Tuning an antibody Fv against a Rhodococcus DUF732 protein

The target is a DUF732 domain-containing protein from an unclassified Rhodococcus, and the sequence shown may be just one domain of it. Every structure and outcome here is inferred from a model's predictions, not measured.

Target sequence: MSVTTAPPLLDERGERLKEALGEAGLASGLTDGTVLAVARGLCDQVAAGVPEERILDTVRPIATYAASVSGTALSGDDAARRFVETTVGSYC

Starting Fv: VH: QVQLKESGPGLVAPSQSLSITCTVSGLSLTEHIDNWVRQPPGKGLEWLGMIMQGGSESYNSTLKSRLSISKDNSKSQIFLKMNSLQTIDDARYYCVRRLFTASVLDYWGQGTLVTVSA VL: QAVVTQESALTTSPGETVTLTCRSSTGAGEDLITANWVQEKPDHLFTGLIGATSNRAPGVPARFSGSLIGDKAALTITGAQTEDEAIYFCALQYSRVTVFGGGTKLTVL

Predicted complex (target, then binder):
């Protein structure tokens, strides 16, 4: 039996990220918890010097989904790039 | 063409605090991570910490209790504060920008020399 | 805390191939490690050569290459030139920390 839990409260950095992703057309369909988990993992990879190409590959599925649900006309590659750039610039 | 320039006090009395400002000029074409690195005279490089573009910080664990890194994006400045300086902190202090897309420690300031006078 | 070890000095001749190495004392168990290579020339002139273990910076000559050999990061100079005489630092990045090695003084006779 699965239990739906309330989304976690966002701190100020999380709120900036949510707003920036919303403005980028990439926030719809994602819970706050999912956004934060993806963002934190992305920031860790950036800090460790992981090549951009690998980071984009990791993010592409979720960014593609978010763009699709939002009705945003972006390719999967462009959605991933926008998601990464927005997250690095506003949250990391 | 991006340029970084450190500005610091030169001399610091023992047990006092150090503040260094890194001013960045030129066009930035991509997201970045800014690092502070020091080199004691005649010795190798020591990483002090970093600040990511979104404000996240990380520090050298052995120095963390004495370090604070911050930035002001509107002025294109990165700040290093270090407390409780001793003569072992004599070094040339550098700000170093790493571009996200290149993953290379590409942009180095000229460094500013800090001497702790006993 | 991890210690990053490099050869203290190496000597080579113009046209020869030389390999500098960089190893972390905690190599086992690290999930996410990349290497950077930085060149220092007089007076305090630092140039980033390699990031993400093998990515050459724009403008860096093709004779410089980075790789991972076993538990070590390696910088190979294929066809060394006299202008390559310098101190070479590696920096290992993992988790949210960076650790520099002690530097290798490369002499080109």
């Amino acid at each position: 039996m699965s239990v739906t839990t309330a989304p976690p409260l966002l701190d100020e950095r999380g709120e900036r990220l949510k707003e920036a992703l919303g403005e980028a057309g990439l926030a719809s369909g994602l819970t706050d918890g999912t956004v934060l988990a993806v963002a934190r993992g992305l920031c860790d990879q950036v800090a460790a010097g992981v090549p951009e190409e690998r980071i984009l590959d990791t993010v592409r599925p979720i960014a593609t989904y978010a763009a699709s649900v939002s009705g945003t006309a972006l390719s999967g590659d462009d959605a991933a790039r926008r998601f990464v750039e927005t997250t690095v610039g506003s949250y990391c | 063409q991006v340029q970084l320039k450190e500005s610091g006090p030169g001399l610091v009395a023992p047990s006092q605090s150090l503040s260094i400002t890194c001013t960045v000029s030129g066009l930035s074409l991509t997201e970045h991570i800014d690092n502070w690195v020091r080199q004691p005279p005649g010795k190798g490089l020591e990483w002090l910490g970093m600040i990511m573009q979104g404000g996240s910080e990380s520090y050298n664990s052995t120095l963390k209790s004495r370090l604070s890194i911050s930035k002001d994006n509107s002025k294109s400045q990165i700040f290093l504060k270090m407390n409780s300086l001793q003569t072992i902190d004599d070094a040339r202090y550098y700000c170093v920008r790493r571009l996200f897309t290149a993953s290379v420690l590409d942009y180095w300031g000229q460094g500013t020399l800090v001497t702790v006078s006993a | 805390q991890a210690v990053v070890t490099q050869e203290s000095a190496l000597t080579t001749s113009p046209g020869e191939t030389v390999t500098l190495t960089c190893r972390s004392s905690t190599g086992a168990g690290e999930d996410l490690i990349t290497a950077n290579w930085v060149q220092e020339k007089p007076d305090h002139l630092f140039t980033g050569l390699i990031g993400a273990t093998s990515n050459r910076a724009p403008g860096v000559p093709a004779r410089f290459s980075g790789s991972l050999i076993g538990d070590k990061a390696a910088l190979t100079i294929t066809g060394a030139q006299t202008e390559d005489e310098a101190i070479y630092f590696c920096a290992l990045q993992y988790s949210r920390v960076t650790v520099f090695g002690g530097g290798t003084k490369l002499t080109v006779l």

Numbering runs sequentially along each chain. Antibody residues are marked heavy-chain or light-chain, and the others belong to the target.

The starting Fv straddles the end of the target helix carrying D44, V46, A47 and A48, and the G49–P51 loop that follows. Heavy-chain R98 and light-chain T34 hydrogen-bond to the backbone here, while light-chain R96 pairs with D44. CDR-H1 and CDR-H2 reach the target's last helix and terminal C92, placing heavy-chain E31 near the like-charged E85. Each step modifies the working design, meaning the best so far.

Step 1. Light-chain T34D changes a CDR-L1 threonine that hydrogen-bonds to the A48 backbone and rests against G49. Predicted affinity decreases sharply, and the model cannot place the Fv reliably. Aspartate probably suits this site poorly because it cannot donate a hydrogen bond to a backbone carbonyl.

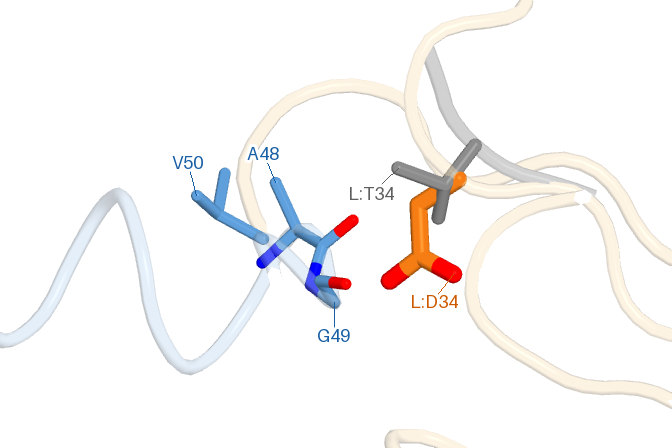
Light-chain T34D overlaid on the earlier pose near A48, G49 and V50, with the old side chain gray, the new one orange and target residues blue. Here and below, any dashes link polar atoms that lie close in one sampled model; the description keeps to bonds found in a majority of the models.

Step 2. Heavy-chain R98L and light-chain T34G replace residues that hydrogen-bond to the backbone of V46 and A48, respectively. By the model, this variant is far less likely to bind, and its placement is uncertain. Neither new residue offers a side-chain donor, though the pairing hides which loss matters more.

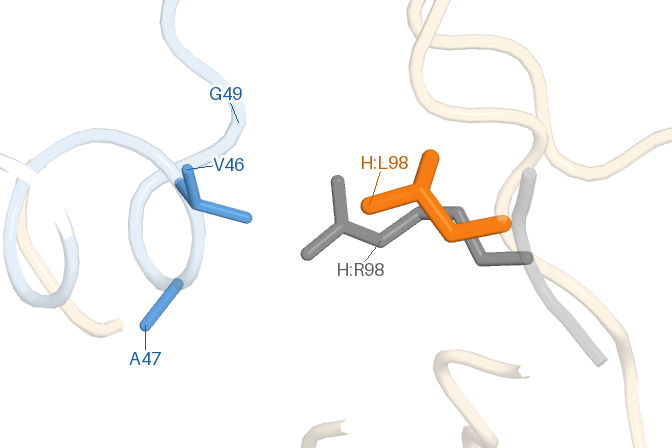
Heavy-chain R98L beside target V46, A47 and G49.

Step 3. Heavy-chain T101Y alters a CDR-H3 contact with E52, while light-chain T34R revisits the bond to A48. Predicted affinity falls steeply, with no dependable pose. Both side chains are much larger than threonine, so either may crowd the interface.

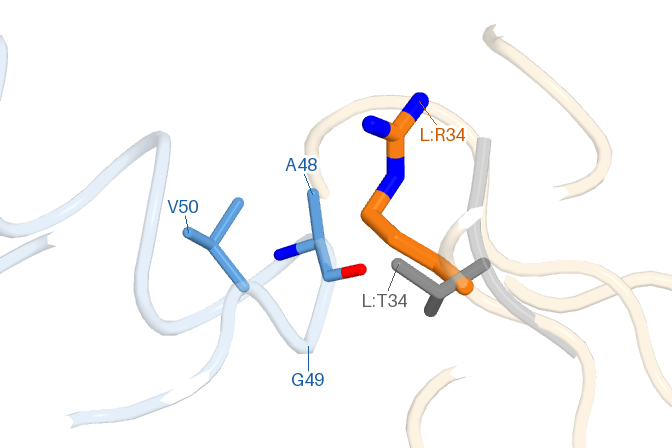
Light-chain T34R overlaid on the earlier pose near target A48, G49 and V50.

Step 4. Light-chain R96Q neutralizes the CDR-L3 arginine that forms a salt bridge with D44 and lies against A47. The model finds binding much less likely and settles on no clear arrangement. Losing the charge pair plausibly contributes, at least in this otherwise unchanged Fv.

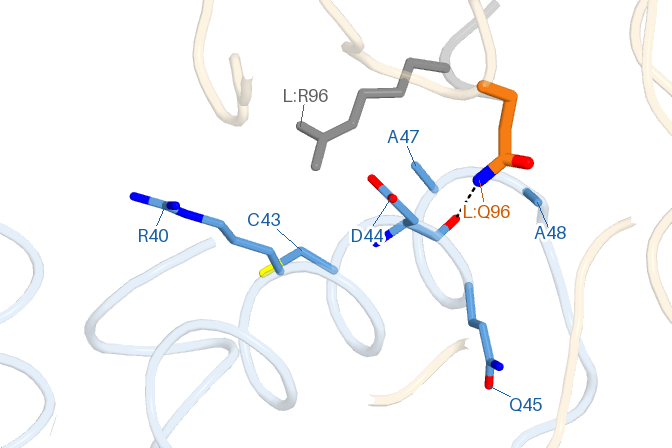
Light-chain R96Q among target residues including D44, A47 and A48.

Step 5. Heavy-chain S56N/R98Y changes a CDR-H2 serine that touches C92 and shares a backbone hydrogen bond with it, along with the arginine bonded to V46. Predicted affinity drops a long way, and the pose is unresolved. Tyrosine may be unable to copy arginine's reach to the backbone, but asparagine's own effect cannot be separated.

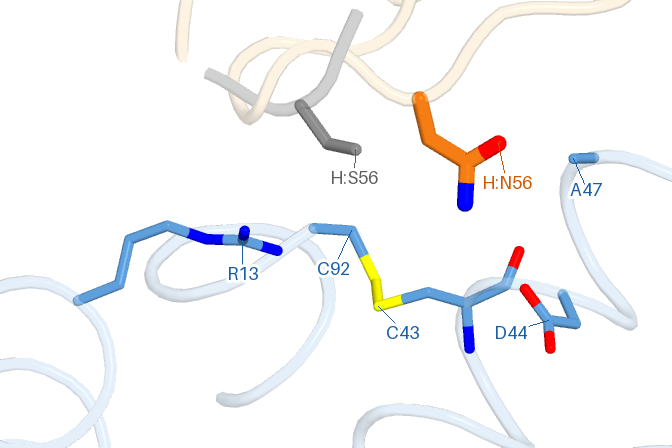
Heavy-chain S56N near target R13, C43 and C92.

Step 6. Heavy-chain S56A/F100V trims the serine at C92 and the CDR-H3 phenylalanine lying against V46, E52, I55 and V84. The result is far less likely to bind, by the model. With no trustworthy structure to inspect, the cause remains open.

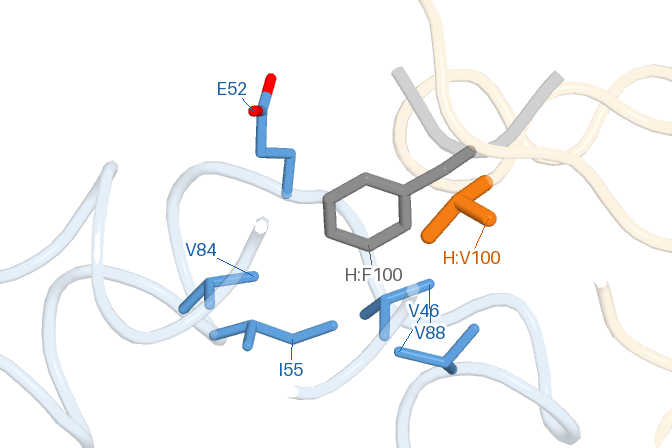
Heavy-chain F100V overlaid on the earlier pose near target V46, I55 and V84.

Step 7. Heavy-chain S56Y puts an aromatic ring in place of the serine next to C92. Predicted affinity decreases, and the Fv's position becomes uncertain. The ring may be too bulky for this close approach between backbones.

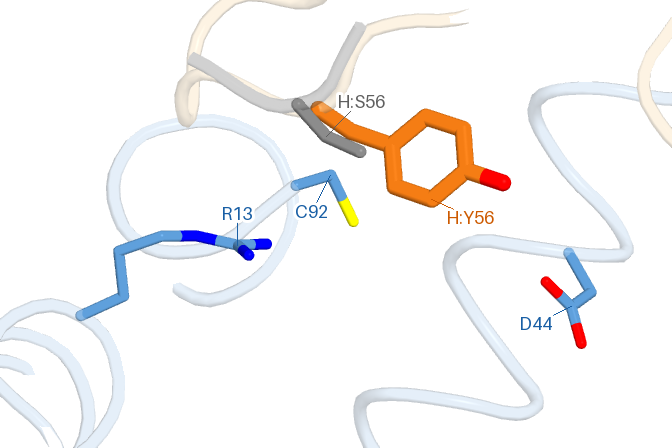
Heavy-chain S56Y overlaid on the earlier pose near target R13, D44 and C92.

Step 8. Heavy-chain R98V changes only the arginine bonded to the V46 backbone. The modelled chance of binding plunges, and no reliable complex emerges. This isolates the arginine's importance: carbonyls at a helix end often lack partners, and a long, positive hydrogen-bond donor probably serves them as valine cannot.

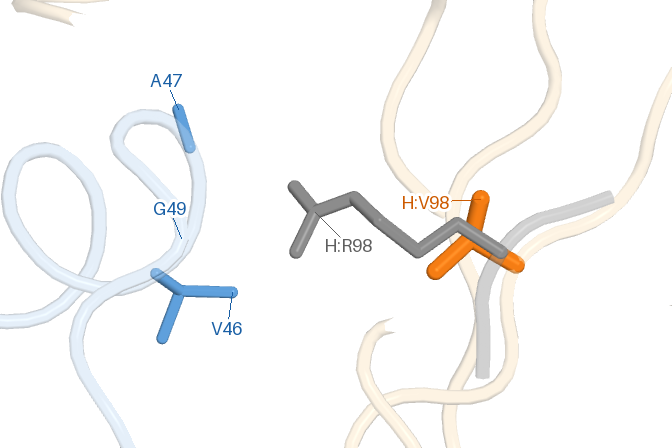
Heavy-chain R98V near target V46, A47 and G49.

Step 9. Heavy-chain R98Y is combined with light-chain L32W, at a CDR-L1 leucine touching Q45, A48 and V50. Predicted affinity decreases greatly, leaving the pose in doubt. Removing the arginine could be explanation enough, so little is learned about tryptophan.

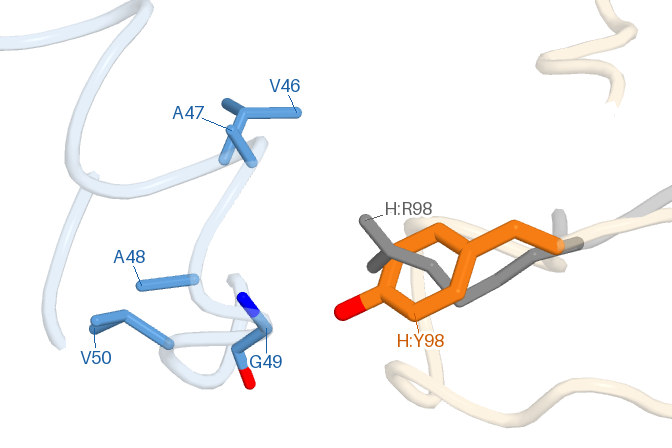
Heavy-chain R98Y overlaid on the earlier pose along target V46 to V50.

Step 10. Heavy-chain G54H enlarges a CDR-H2 glycine that only grazes R13, R16 and the V88–C92 stretch, and light-chain R96K changes the partner of D44. The model rates binding far less likely and cannot fix an orientation. Histidine may be too large, or lysine may keep the charge without arginine's geometry.

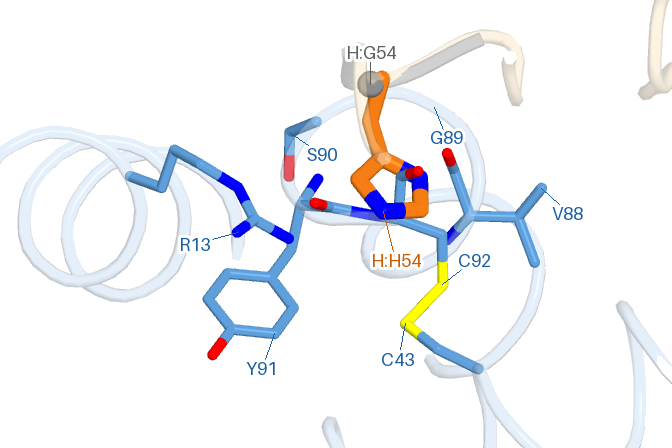
Heavy-chain G54H overlaid on the earlier pose near target R13 and V88 to C92.

Step 11. Heavy-chain F100M replaces the ring against V46, E52, I55 and V84, while light-chain R96N removes the arginine paired with D44. Predicted affinity is essentially unchanged, and the working design stays. Methionine contacts V46 and V88, asparagine finds no lasting partner, and heavy-chain S103 gains a hydrogen bond to the G49 backbone. These shifts may offset the missing salt bridge, which is evidently dispensable in this combination.

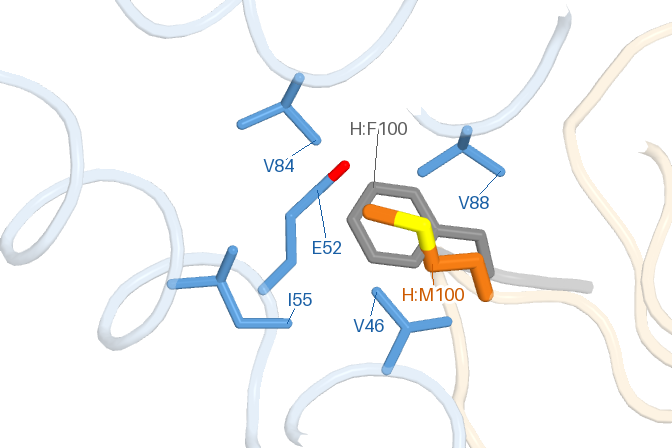
Heavy-chain F100M among target V46, E52, I55, V84 and V88.

Step 12. Heavy-chain M52L changes a CDR-H2 methionine nestled against V46 and C92, and light-chain R96L replaces the arginine at D44. By the model, binding becomes much less likely, with no well-defined pose. Branched leucine may fit worse than flexible methionine, or the lost salt bridge may go uncompensated here.

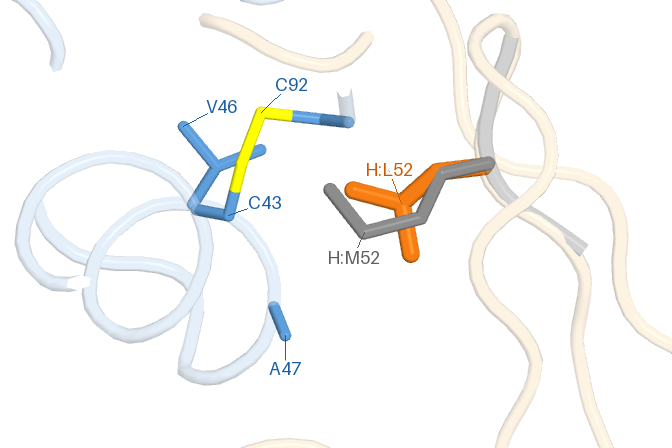
Heavy-chain M52L overlaid on the earlier pose near target C43, V46, A47 and C92.

Step 13. Heavy-chain S56K and light-chain T34E bring charges to the positions bonded to C92 and A48. Predicted affinity decreases heavily, and the model offers no firm placement. Glutamate probably shares aspartate's inability to donate to A48, although lysine could contribute too.

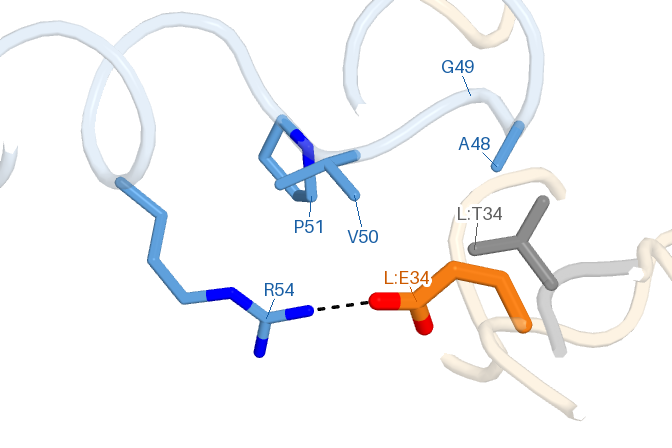
Light-chain T34E near target A48 to P51 and R54.

Step 14. Heavy-chain G54A adds a methyl group to the glycine skimming R13, R16 and V88–C92. This variant is more likely to bind, by the model, and becomes the working design. Alanine settles against S90, Y91 and C92 and makes a backbone hydrogen bond with C92. The methyl probably fills a small gap and may steady the loop.

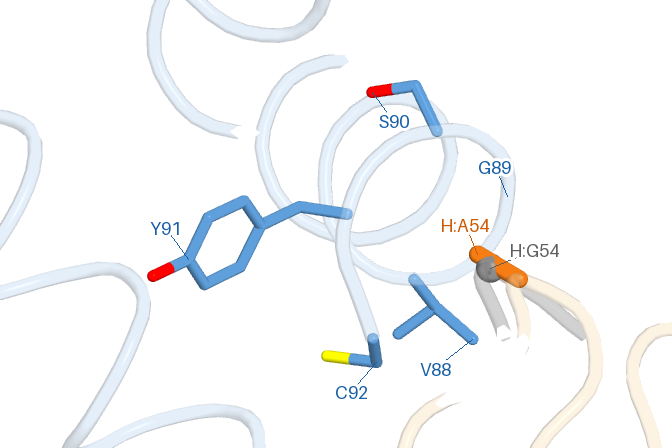
Heavy-chain G54A beside target V88 to C92.

Step 15. Heavy-chain A54W enlarges that alanine at S90–C92, while light-chain Y94L changes a CDR-L3 tyrosine that brushes A48. Predicted affinity decreases, so the pair is dropped. The Fv adopts a different pose, with tryptophan against E23, A24 and R82 and leucine making no consistent contact. Tryptophan may not fit the alanine's niche, though it is not tested alone.

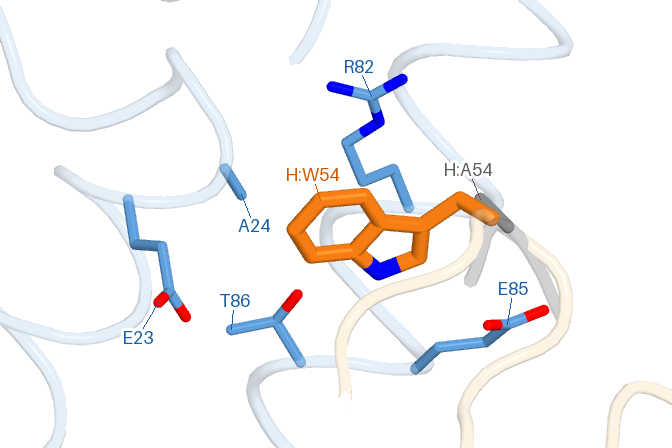
Heavy-chain A54W near target E23, A24 and R82, with the earlier binder overlaid on the variant's pose.

Step 16. Heavy-chain G55W replaces a CDR-H2 glycine whose backbone bonds to C92, and light-chain S95N changes a CDR-L3 serine lightly touching D44, A47 and A48. The model judges binding far less likely and yields no convincing complex. One possibility is that tryptophan distorts the turn that meets C92.

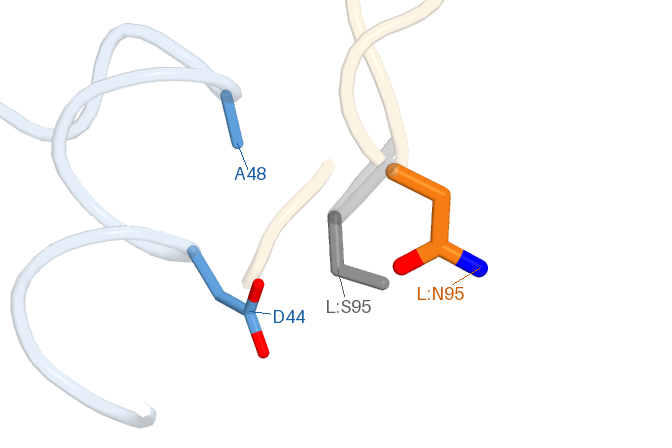
Light-chain S95N near target D44 and A48.

Step 17. Heavy-chain E31L/S56N changes the CDR-H1 glutamate, which in the working design touches V88, and the serine touching C92. Predicted affinity increases greatly, and both substitutions are carried forward. Leucine lies across E85, V88 and G89, while asparagine contacts C92 and bonds to it backbone to backbone. Heavy-chain F100 trades I55 for V88. Removing a negative charge near E85 and covering V88 plausibly helps, but the credit belongs to the pair. Step 5's loss now seems more likely to reflect heavy-chain R98Y.

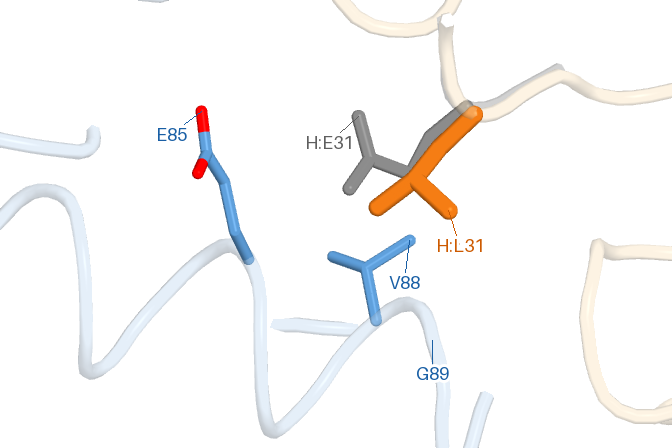
Heavy-chain E31L beside target E85, V88 and G89.

Step 18. Heavy-chain F100V shrinks the ring now touching V46, V84 and V88, and light-chain S95G changes a serine that now shares a backbone hydrogen bond with A48. By the model, binding is more likely, and both are kept. Valine retains only V46, and glycine just skims A47 and A48. Elsewhere, heavy-chain N56 gains a hydrogen bond to R13 and light-chain Q93 one to the A47 backbone, while heavy-chain M50 and Q53 lose touch with A47 and G89, respectively. The smaller residues may let the Fv reseat. The contrast with step 6 suggests that valine's effect depends on the other substitutions present.

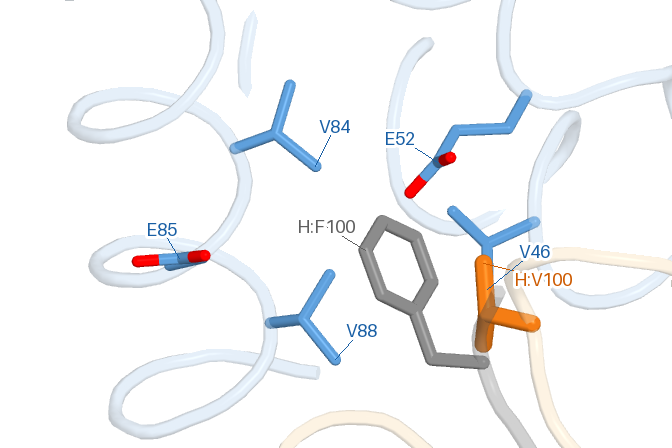
Heavy-chain F100V near target V46, V84 and V88.

The best design overall carries heavy-chain E31L/G54A/S56N/F100V and light-chain S95G. Its predicted affinity is far higher than the starting design's, and the model is confident in its interface.

Final Fv: VH: QVQLKESGPGLVAPSQSLSITCTVSGLSLTLHIDNWVRQPPGKGLEWLGMIMQAGNESYNSTLKSRLSISKDNSKSQIFLKMNSLQTIDDARYYCVRRLVTASVLDYWGQGTLVTVSA VL: QAVVTQESALTTSPGETVTLTCRSSTGAGEDLITANWVQEKPDHLFTGLIGATSNRAPGVPARFSGSLIGDKAALTITGAQTEDEAIYFCALQYGRVTVFGGGTKLTVL

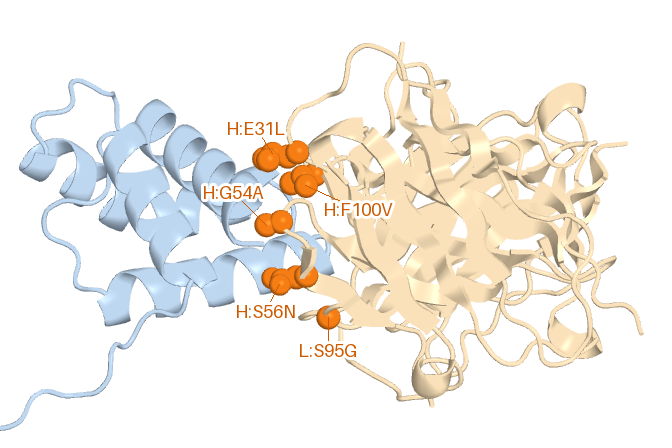
The final complex, with the target pale blue, the binder pale orange and the changed side chains as orange spheres.

Against this target, the predictions favor hydrogen-bond donors aimed at the V46–A48 backbone: arginine at heavy-chain 98, threonine at light-chain 34 and glutamine at light-chain 93. Every variant replacing that arginine or threonine loses heavily in predicted affinity. Arginine at light-chain 96 is the safest partner for D44, although one combination manages without it.

Near the target's terminus, the predictions favor a small alanine at heavy-chain 54 and, alongside leucine at heavy-chain 31, an asparagine at heavy-chain 56 that reaches R13, Y91 and C92. The leucine covers V88 without placing a negative charge beside E85. Heavy-chain I33, M52 and V100 supply nonpolar contact around V46, and position 100 needs no aromatic ring in the final setting, with glycine at light-chain 95. The modelled outcomes argue against acidic residues at light-chain 34 and bulky rings at heavy-chain 54 to 56, though much of that evidence comes from paired substitutions.